Researcher: A methionine in a loop near the N terminus marks this site on the target, a DUF2187 domain-containing protein from unclassified Vequintavirinae. The binder is a nanobody, numbered sequentially rather than by an antibody scheme.

Target sequence: MKDLMGIEMKVGDKVDFTYDDRKTIFKGIITRIIPSKGLAEIEYVDPTWTRTQRIRRTSKYIVKIK

Starting nanobody: AVQLQASGGGFVQPGGSLRLSCAASGFTSGTSRTGWFRQAPGKEREFVSSISSSDGSTNYADSVKGRFTISRDNSKNTVYLQMNSLRAEDTATYYCAKYIYRSGPFGKLYWGQGTQVTVSS

A model of the two together, with the target as the first chain:
Amino acid sequence: MKDLMGIEMKVGDKVDFTYDDRKTIFKGIITRIIPSKGLAEIEYVDPTWTRTQRIRRTSKYIVKIK
Amino acid sequence: AVQLQASGGGFVQPGGSLRLSCAASGFTSGTSRTGWFRQAPGKEREFVSSISSSDGSTNYADSVKGRFTISRDNSKNTVYLQMNSLRAEDTATYYCAKYIYRSGPFGKLYWGQGTQVTVSS
């Protein structure tokens, strides 16, 4: 599965992503790839919360980072 | 002001060629990736190709591999898309976008205006 810019993603990759194409951007880690649905599962910690959260996003919301 | 200007679109017969340009101005130095995207009427915008500003690494959508070539001229802050062996399904508005990577805060995505490519006999 590829990110917004066509770079292959795998479990363990660090990413920038958005919830809903609004201004809030988070950093997270890919925990699962679901190619049949075009989704990646991302684990992150919202800066205002202490609890780890997981979300699924399509490629257009994700940019792989270093 | 930050600007991306996409140009080079036009009308061409199937099998023909076009070269698109994406000129960037007002950006500070740093690692980035510039991409081409396209949107046909009634369809979602789709990824076409991208290139890194630092090491020149490239990516292509499967539908354009072997026909399109992305390149850069860092001295002109310009990214090019050479489109060969054009087909009717390549008809779309083409957009360039630039993602600026940042080591601490989030990166940022900038979009240019579209340029129309029409492939028809």

How do they meet?

Modeller: Every structure and outcome here comes from prediction, with nothing measured in an assay. That methionine, target M5, lies against binder R33, F37, F47 and S50. The binder's CDR3 loop reaches target strand residues D16, I25 to K27 and V63.

Researcher: What does S50→W + F106→Y do to the nanobody?

Modeller: Predicted binding is much weaker. Originally, S50 in CDR2 hydrogen-bonds to the backbone of target M5, and F106 in CDR3 covers target I25, F26 and K27. This candidate has no reliable placement. Tryptophan may crowd the methionine, but either mutation could be responsible.

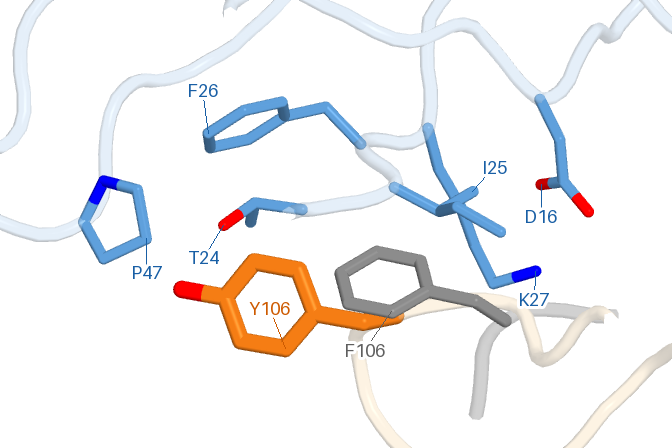
F106→Y near target I25, F26 and K27, with the old side chain gray, the new one orange and target residues blue. Here and below, any dashes link polar atoms that lie close in one sampled model; the description keeps to bonds found in a majority of the models.

Researcher: And R33→K, in CDR1?

Modeller: It comes out behind in the prediction. R33 rests against target M5 and I7, whereas with lysine the binding position is uncertain. Both are positive, so arginine's longer reach and flat end may matter here.

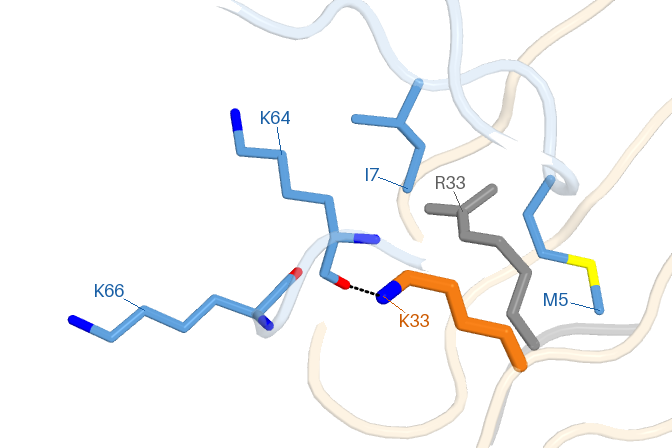
R33→K with target M5, I7, K64 and K66.

Researcher: What about G104→N, in CDR3?

Modeller: The modelled interface improves, making this the current lead. G104 only grazes target K27, asparagine finds no consistent partner, and binder F106 loses contact with target F26. The contacts don't explain the gain.

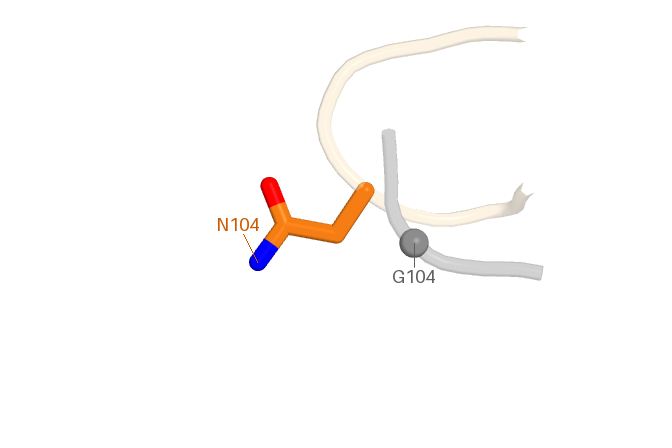
G104→N, with no target residue close enough to be drawn.

Researcher: On that lead, how does Y101→M + R102→D fare?

Modeller: It brings a large predicted loss. In CDR3, Y101 sits against target I65, while methionine merely brushes target K64 and I65. Aspartate loses R102's faint contact with target K27. Reduced packing is a plausible cause, though the charge reversal could contribute.

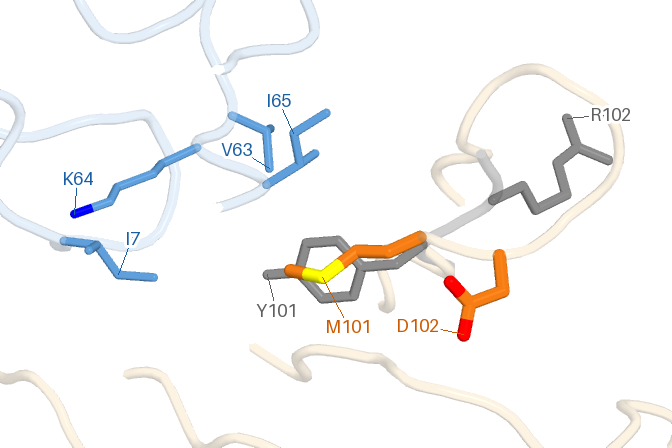
Y101→M + R102→D with target I7, V63, K64 and I65.

Researcher: N59→F + Y99→E?

Modeller: The modelled interface deteriorates sharply. In the current lead, N59 in CDR2 lies against target G6, and Y99 in CDR3 contacts target V63 and hydrogen-bonds to target D16. The candidate cannot be placed confidently. Glutamate could repel that aspartate, but its effect isn't isolated.

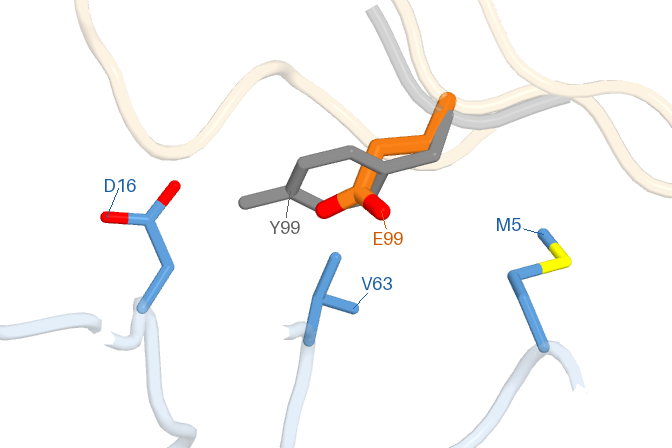
Y99→E laid onto the earlier design's pose, with target M5, D16 and V63.

Researcher: What happens with T31→D + F106→P?

Modeller: Predicted binding is stronger, and both mutations join N104 in the current lead. In CDR1, T31 has no stable partner, while D31 forms a salt bridge with target K66. P106 keeps phenylalanine's contacts with target I25 and K27 and recovers target F26. The backbones of binder R102 and S103 now hydrogen-bond to target K27, and binder E44 pairs with target K60. Proline may stiffen CDR3 in a shape that suits the strand, although the credit belongs to the pair.

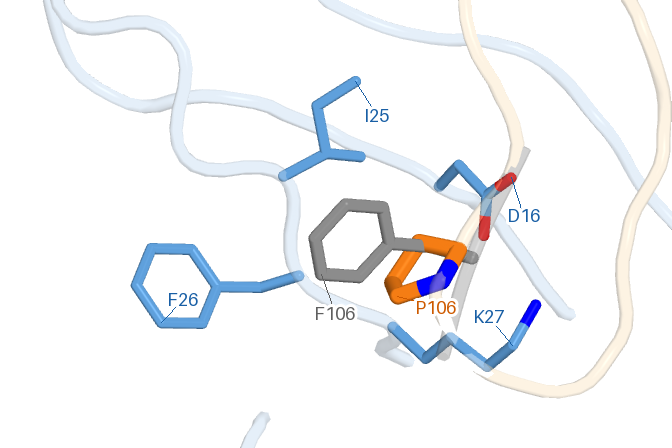
F106→P with target D16, I25, F26 and K27.

Researcher: How about R33→F + G107→N?

Modeller: That falls far behind in the prediction, with no dependable arrangement. It replaces both the arginine against target M5 and I7 and the CDR3 glycine whose backbone hydrogen-bonds to target D16. Glycine may permit a turn or close approach that larger residues hinder, but the arginine could also account for the loss.

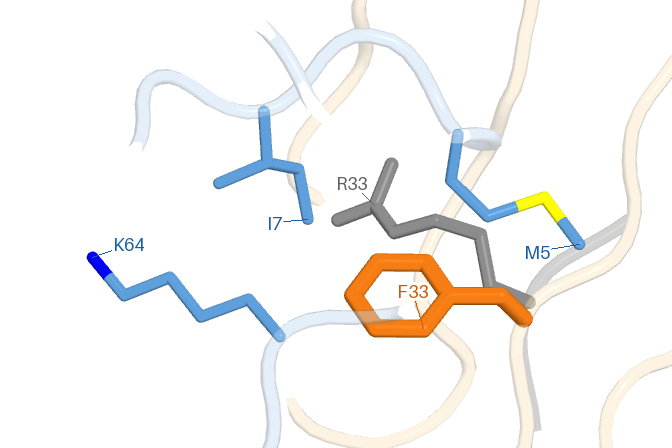
R33→F with target M5, I7 and K64.

Researcher: And G35→S + N59→D?

Modeller: The pair is predicted to diminish binding greatly. G35 in CDR1 hardly reaches target M5. Serine presses against it, as binder Y99 now does, while binder F37 and S50 lose their packing there. The salt bridge to target K60 also goes. D59 still meets target G6, as asparagine does. Serine may disturb the methionine's seating, though the added charge could hurt too.

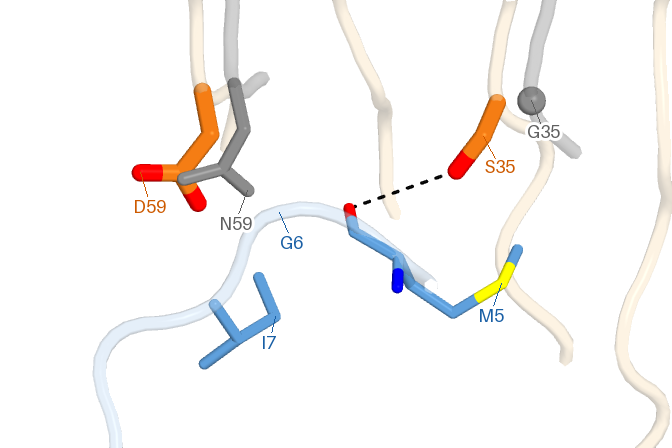
G35→S + N59→D with target M5, G6 and I7.

Researcher: What does Y99→K do alone?

Modeller: Predicted binding is far weaker. Tyrosine spans target D16 and V63, and with lysine no trustworthy complex emerges. A positive charge near the aspartate apparently cannot replace the ring's broad surface.

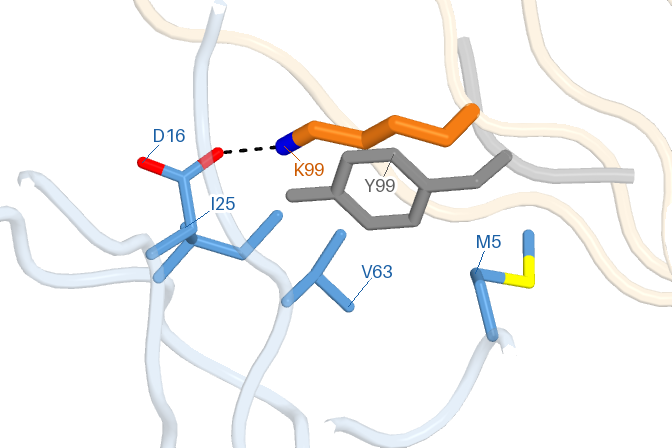
Y99→K with target M5, D16, I25 and V63.

Researcher: Y101→E + G107→V?

Modeller: The predicted loss is large. E101 gives up tyrosine's packing against target I65 and only skims target K66. V107 loses the backbone bond to target D16. Binder N59 gains a hydrogen bond to target G6, but the backbone bonds to target K27 vanish, and binder P106 leaves target I25. Together the mutations seem to loosen CDR3.

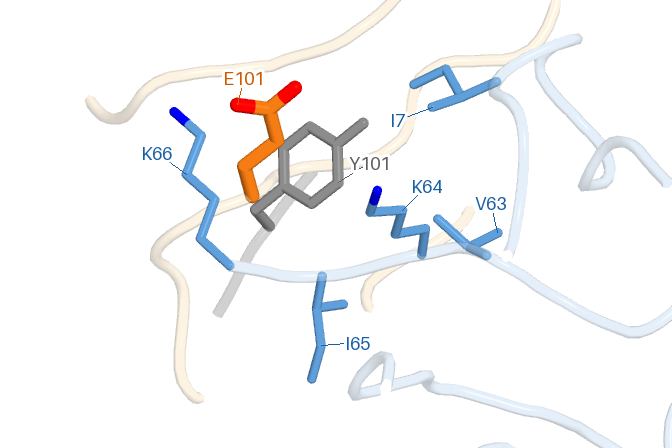
Y101→E with target V63, K64, I65 and K66.

Researcher: How does S50→L + P106→N compare?

Modeller: The modelled interface deteriorates badly, and the new contacts are uncertain. Leucine lacks a hydroxyl to offer the backbone of target M5, and asparagine puts a flexible polar residue where proline meets target I25, F26 and K27. Either could be costly.

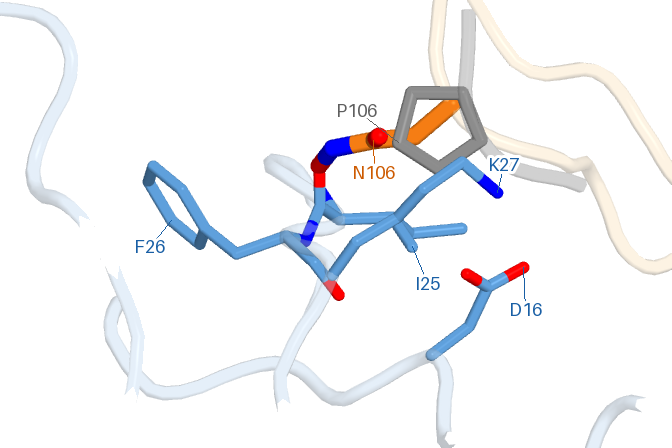
P106→N with target D16, I25, F26 and K27.

Researcher: What about Y99→F?

Modeller: Predicted binding is about the same, so the current lead keeps tyrosine. Phenylalanine loses the hydrogen bond but still lies against target D16 and V63. Elsewhere, binder K108 meets target I25, and the salt bridge to target K60 disappears. The ring seems to matter more than its hydroxyl.

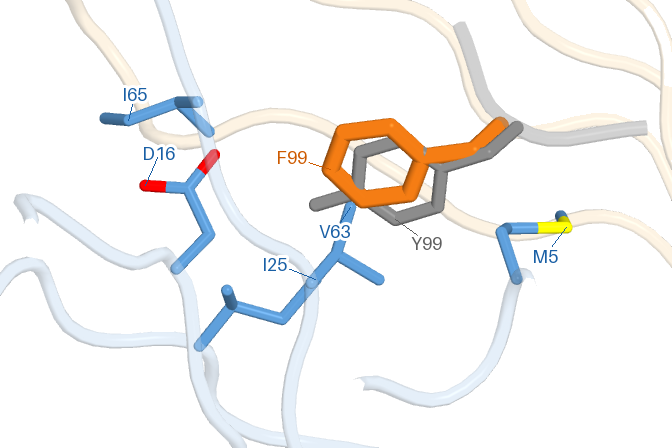
Y99→F with target M5, D16, I25, V63 and I65.

Researcher: And D31→E?

Modeller: It comes out level in the prediction, and D31 stays. The longer glutamate keeps the charge but makes only glancing contact with target K66, suggesting that a close salt bridge there is dispensable.

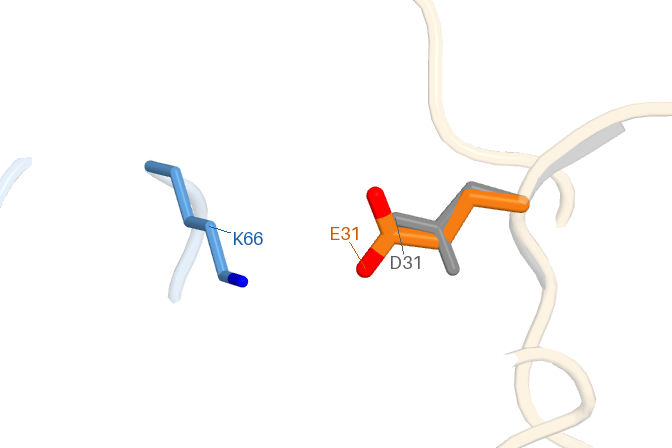
D31→E with target K66.

Researcher: What follows from G35→W + A97→W?

Modeller: A steep predicted loss. Binder G35 and A97, the latter at the base of CDR3, each lightly touch target M5. The candidate has no convincing fit, perhaps because the tryptophans fill the space the methionine needs.

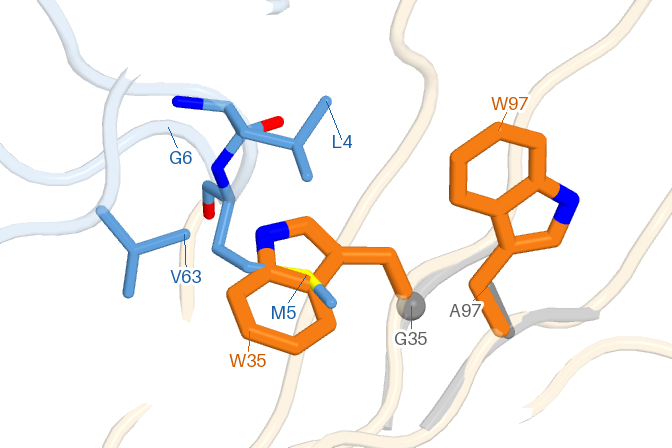
G35→W + A97→W laid onto the earlier design's pose, with target L4, M5, G6 and V63.

Researcher: Y99→V?

Modeller: It is predicted to diminish binding severely. Valine keeps contact with target V63 and adds target M5, but no longer reaches target D16. The backbone bonds to target K27 are lost as well. Hydrophobic character alone appears insufficient without the ring's size and shape.

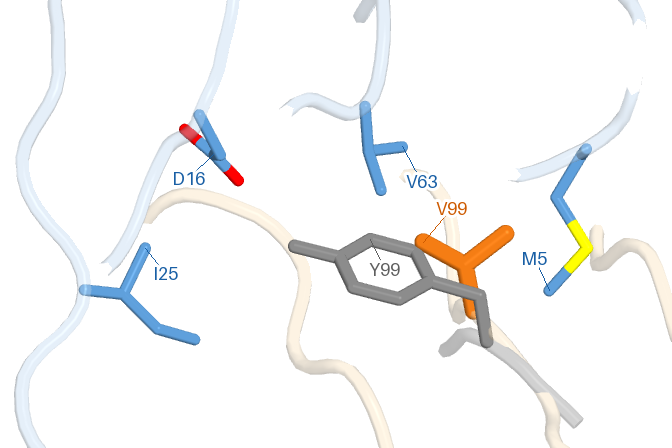
Y99→V with target M5, D16, I25 and V63.

Researcher: How does Y99→E + Y101→T do?

Modeller: This candidate lands far behind in the prediction and cannot be positioned reliably. It removes the rings facing target D16, V63 and I65. Lost packing and repulsion from the aspartate are plausible causes that this pair cannot separate.

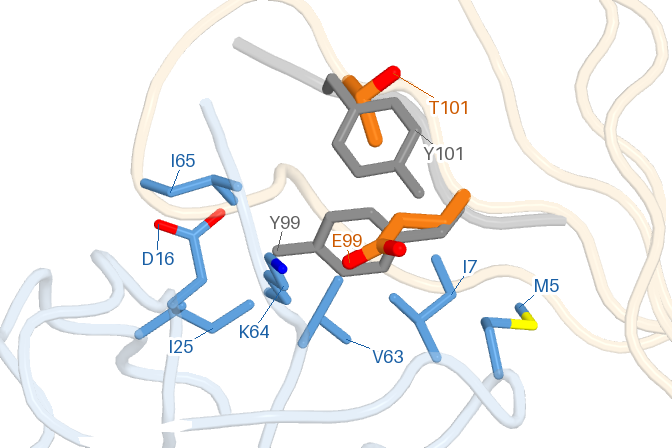
Y99→E + Y101→T laid onto the earlier design's pose, with target D16, V63 and I65.

Researcher: And R102→S + S103→P?

Modeller: The modelled interface holds about steady, and neither mutation is carried forward. Both CDR3 positions hydrogen-bond to target K27 before and after. Those bonds use the binder's backbone, which probably explains the tolerance.

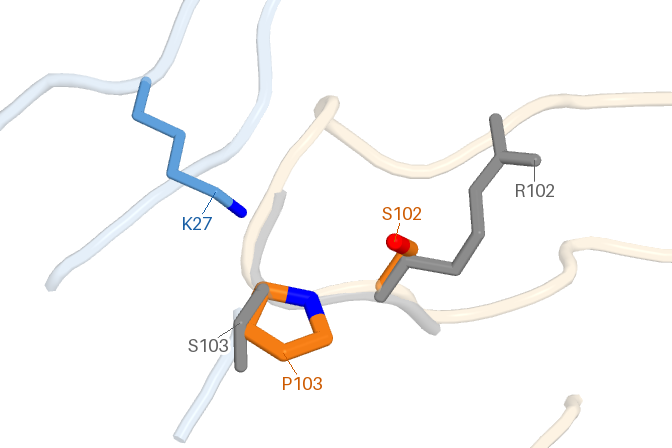
R102→S + S103→P with target K27.

Researcher: What about S103→E + N104→G?

Modeller: The pair is predicted to boost binding and becomes the current lead. E103 loses serine's backbone bond and has no lasting contact, the restored G104 grazes target K27, and binder P106 stops packing against that lysine. In this design, the backbone of binder P105 hydrogen-bonds to it. Loop adjustment or longer-range charge attraction might help, but the contacts don't settle the cause.

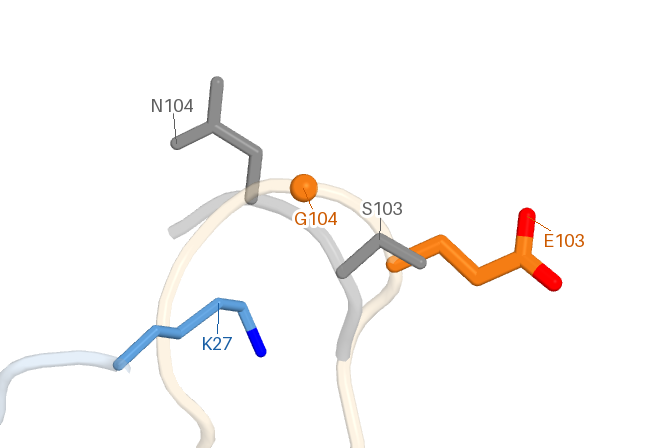
S103→E + N104→G with target K27.

Researcher: Which design ranks highest overall?

Modeller: That one, which differs from the start by T31→D + S103→E + F106→P. It comes out far ahead of the start in the prediction, with a confidently modelled interface.

Its sequence: AVQLQASGGGFVQPGGSLRLSCAASGFTSGDSRTGWFRQAPGKEREFVSSISSSDGSTNYADSVKGRFTISRDNSKNTVYLQMNSLRAEDTATYYCAKYIYREGPPGKLYWGQGTQVTVSS

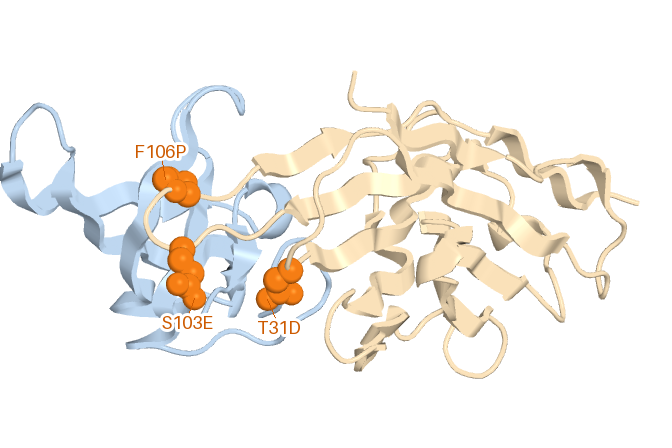
The whole final complex, target pale blue and binder pale orange, with side chains that differ from the start as orange spheres.

Researcher: So what does this target want from a binder?

Modeller: The predictions favor a pocket for target M5 lined by binder R33, aromatic F37 and F47, and a small hydrogen-bonding S50, with G35 and A97 leaving room. Beside it, binder L109 meets target L4, and binder N59 meets target G6. Of these, only R33 is varied alone, and lysine falls short.

Along the strands, they favor an aromatic ring at binder position 99, either tyrosine or phenylalanine. Paired mutations more tentatively support Y101 against target I65, P106 against target I25 and F26, and G107 for its backbone bond to target D16. The best design has acidic residues at 31 and 103, though neither has an isolated benefit, and positions 102 and 103 tolerate some variety. The predictions argue against crowding the methionine pocket, replacing G107 with larger residues, or trading the rings at 99 and 101 for charged or smaller side chains.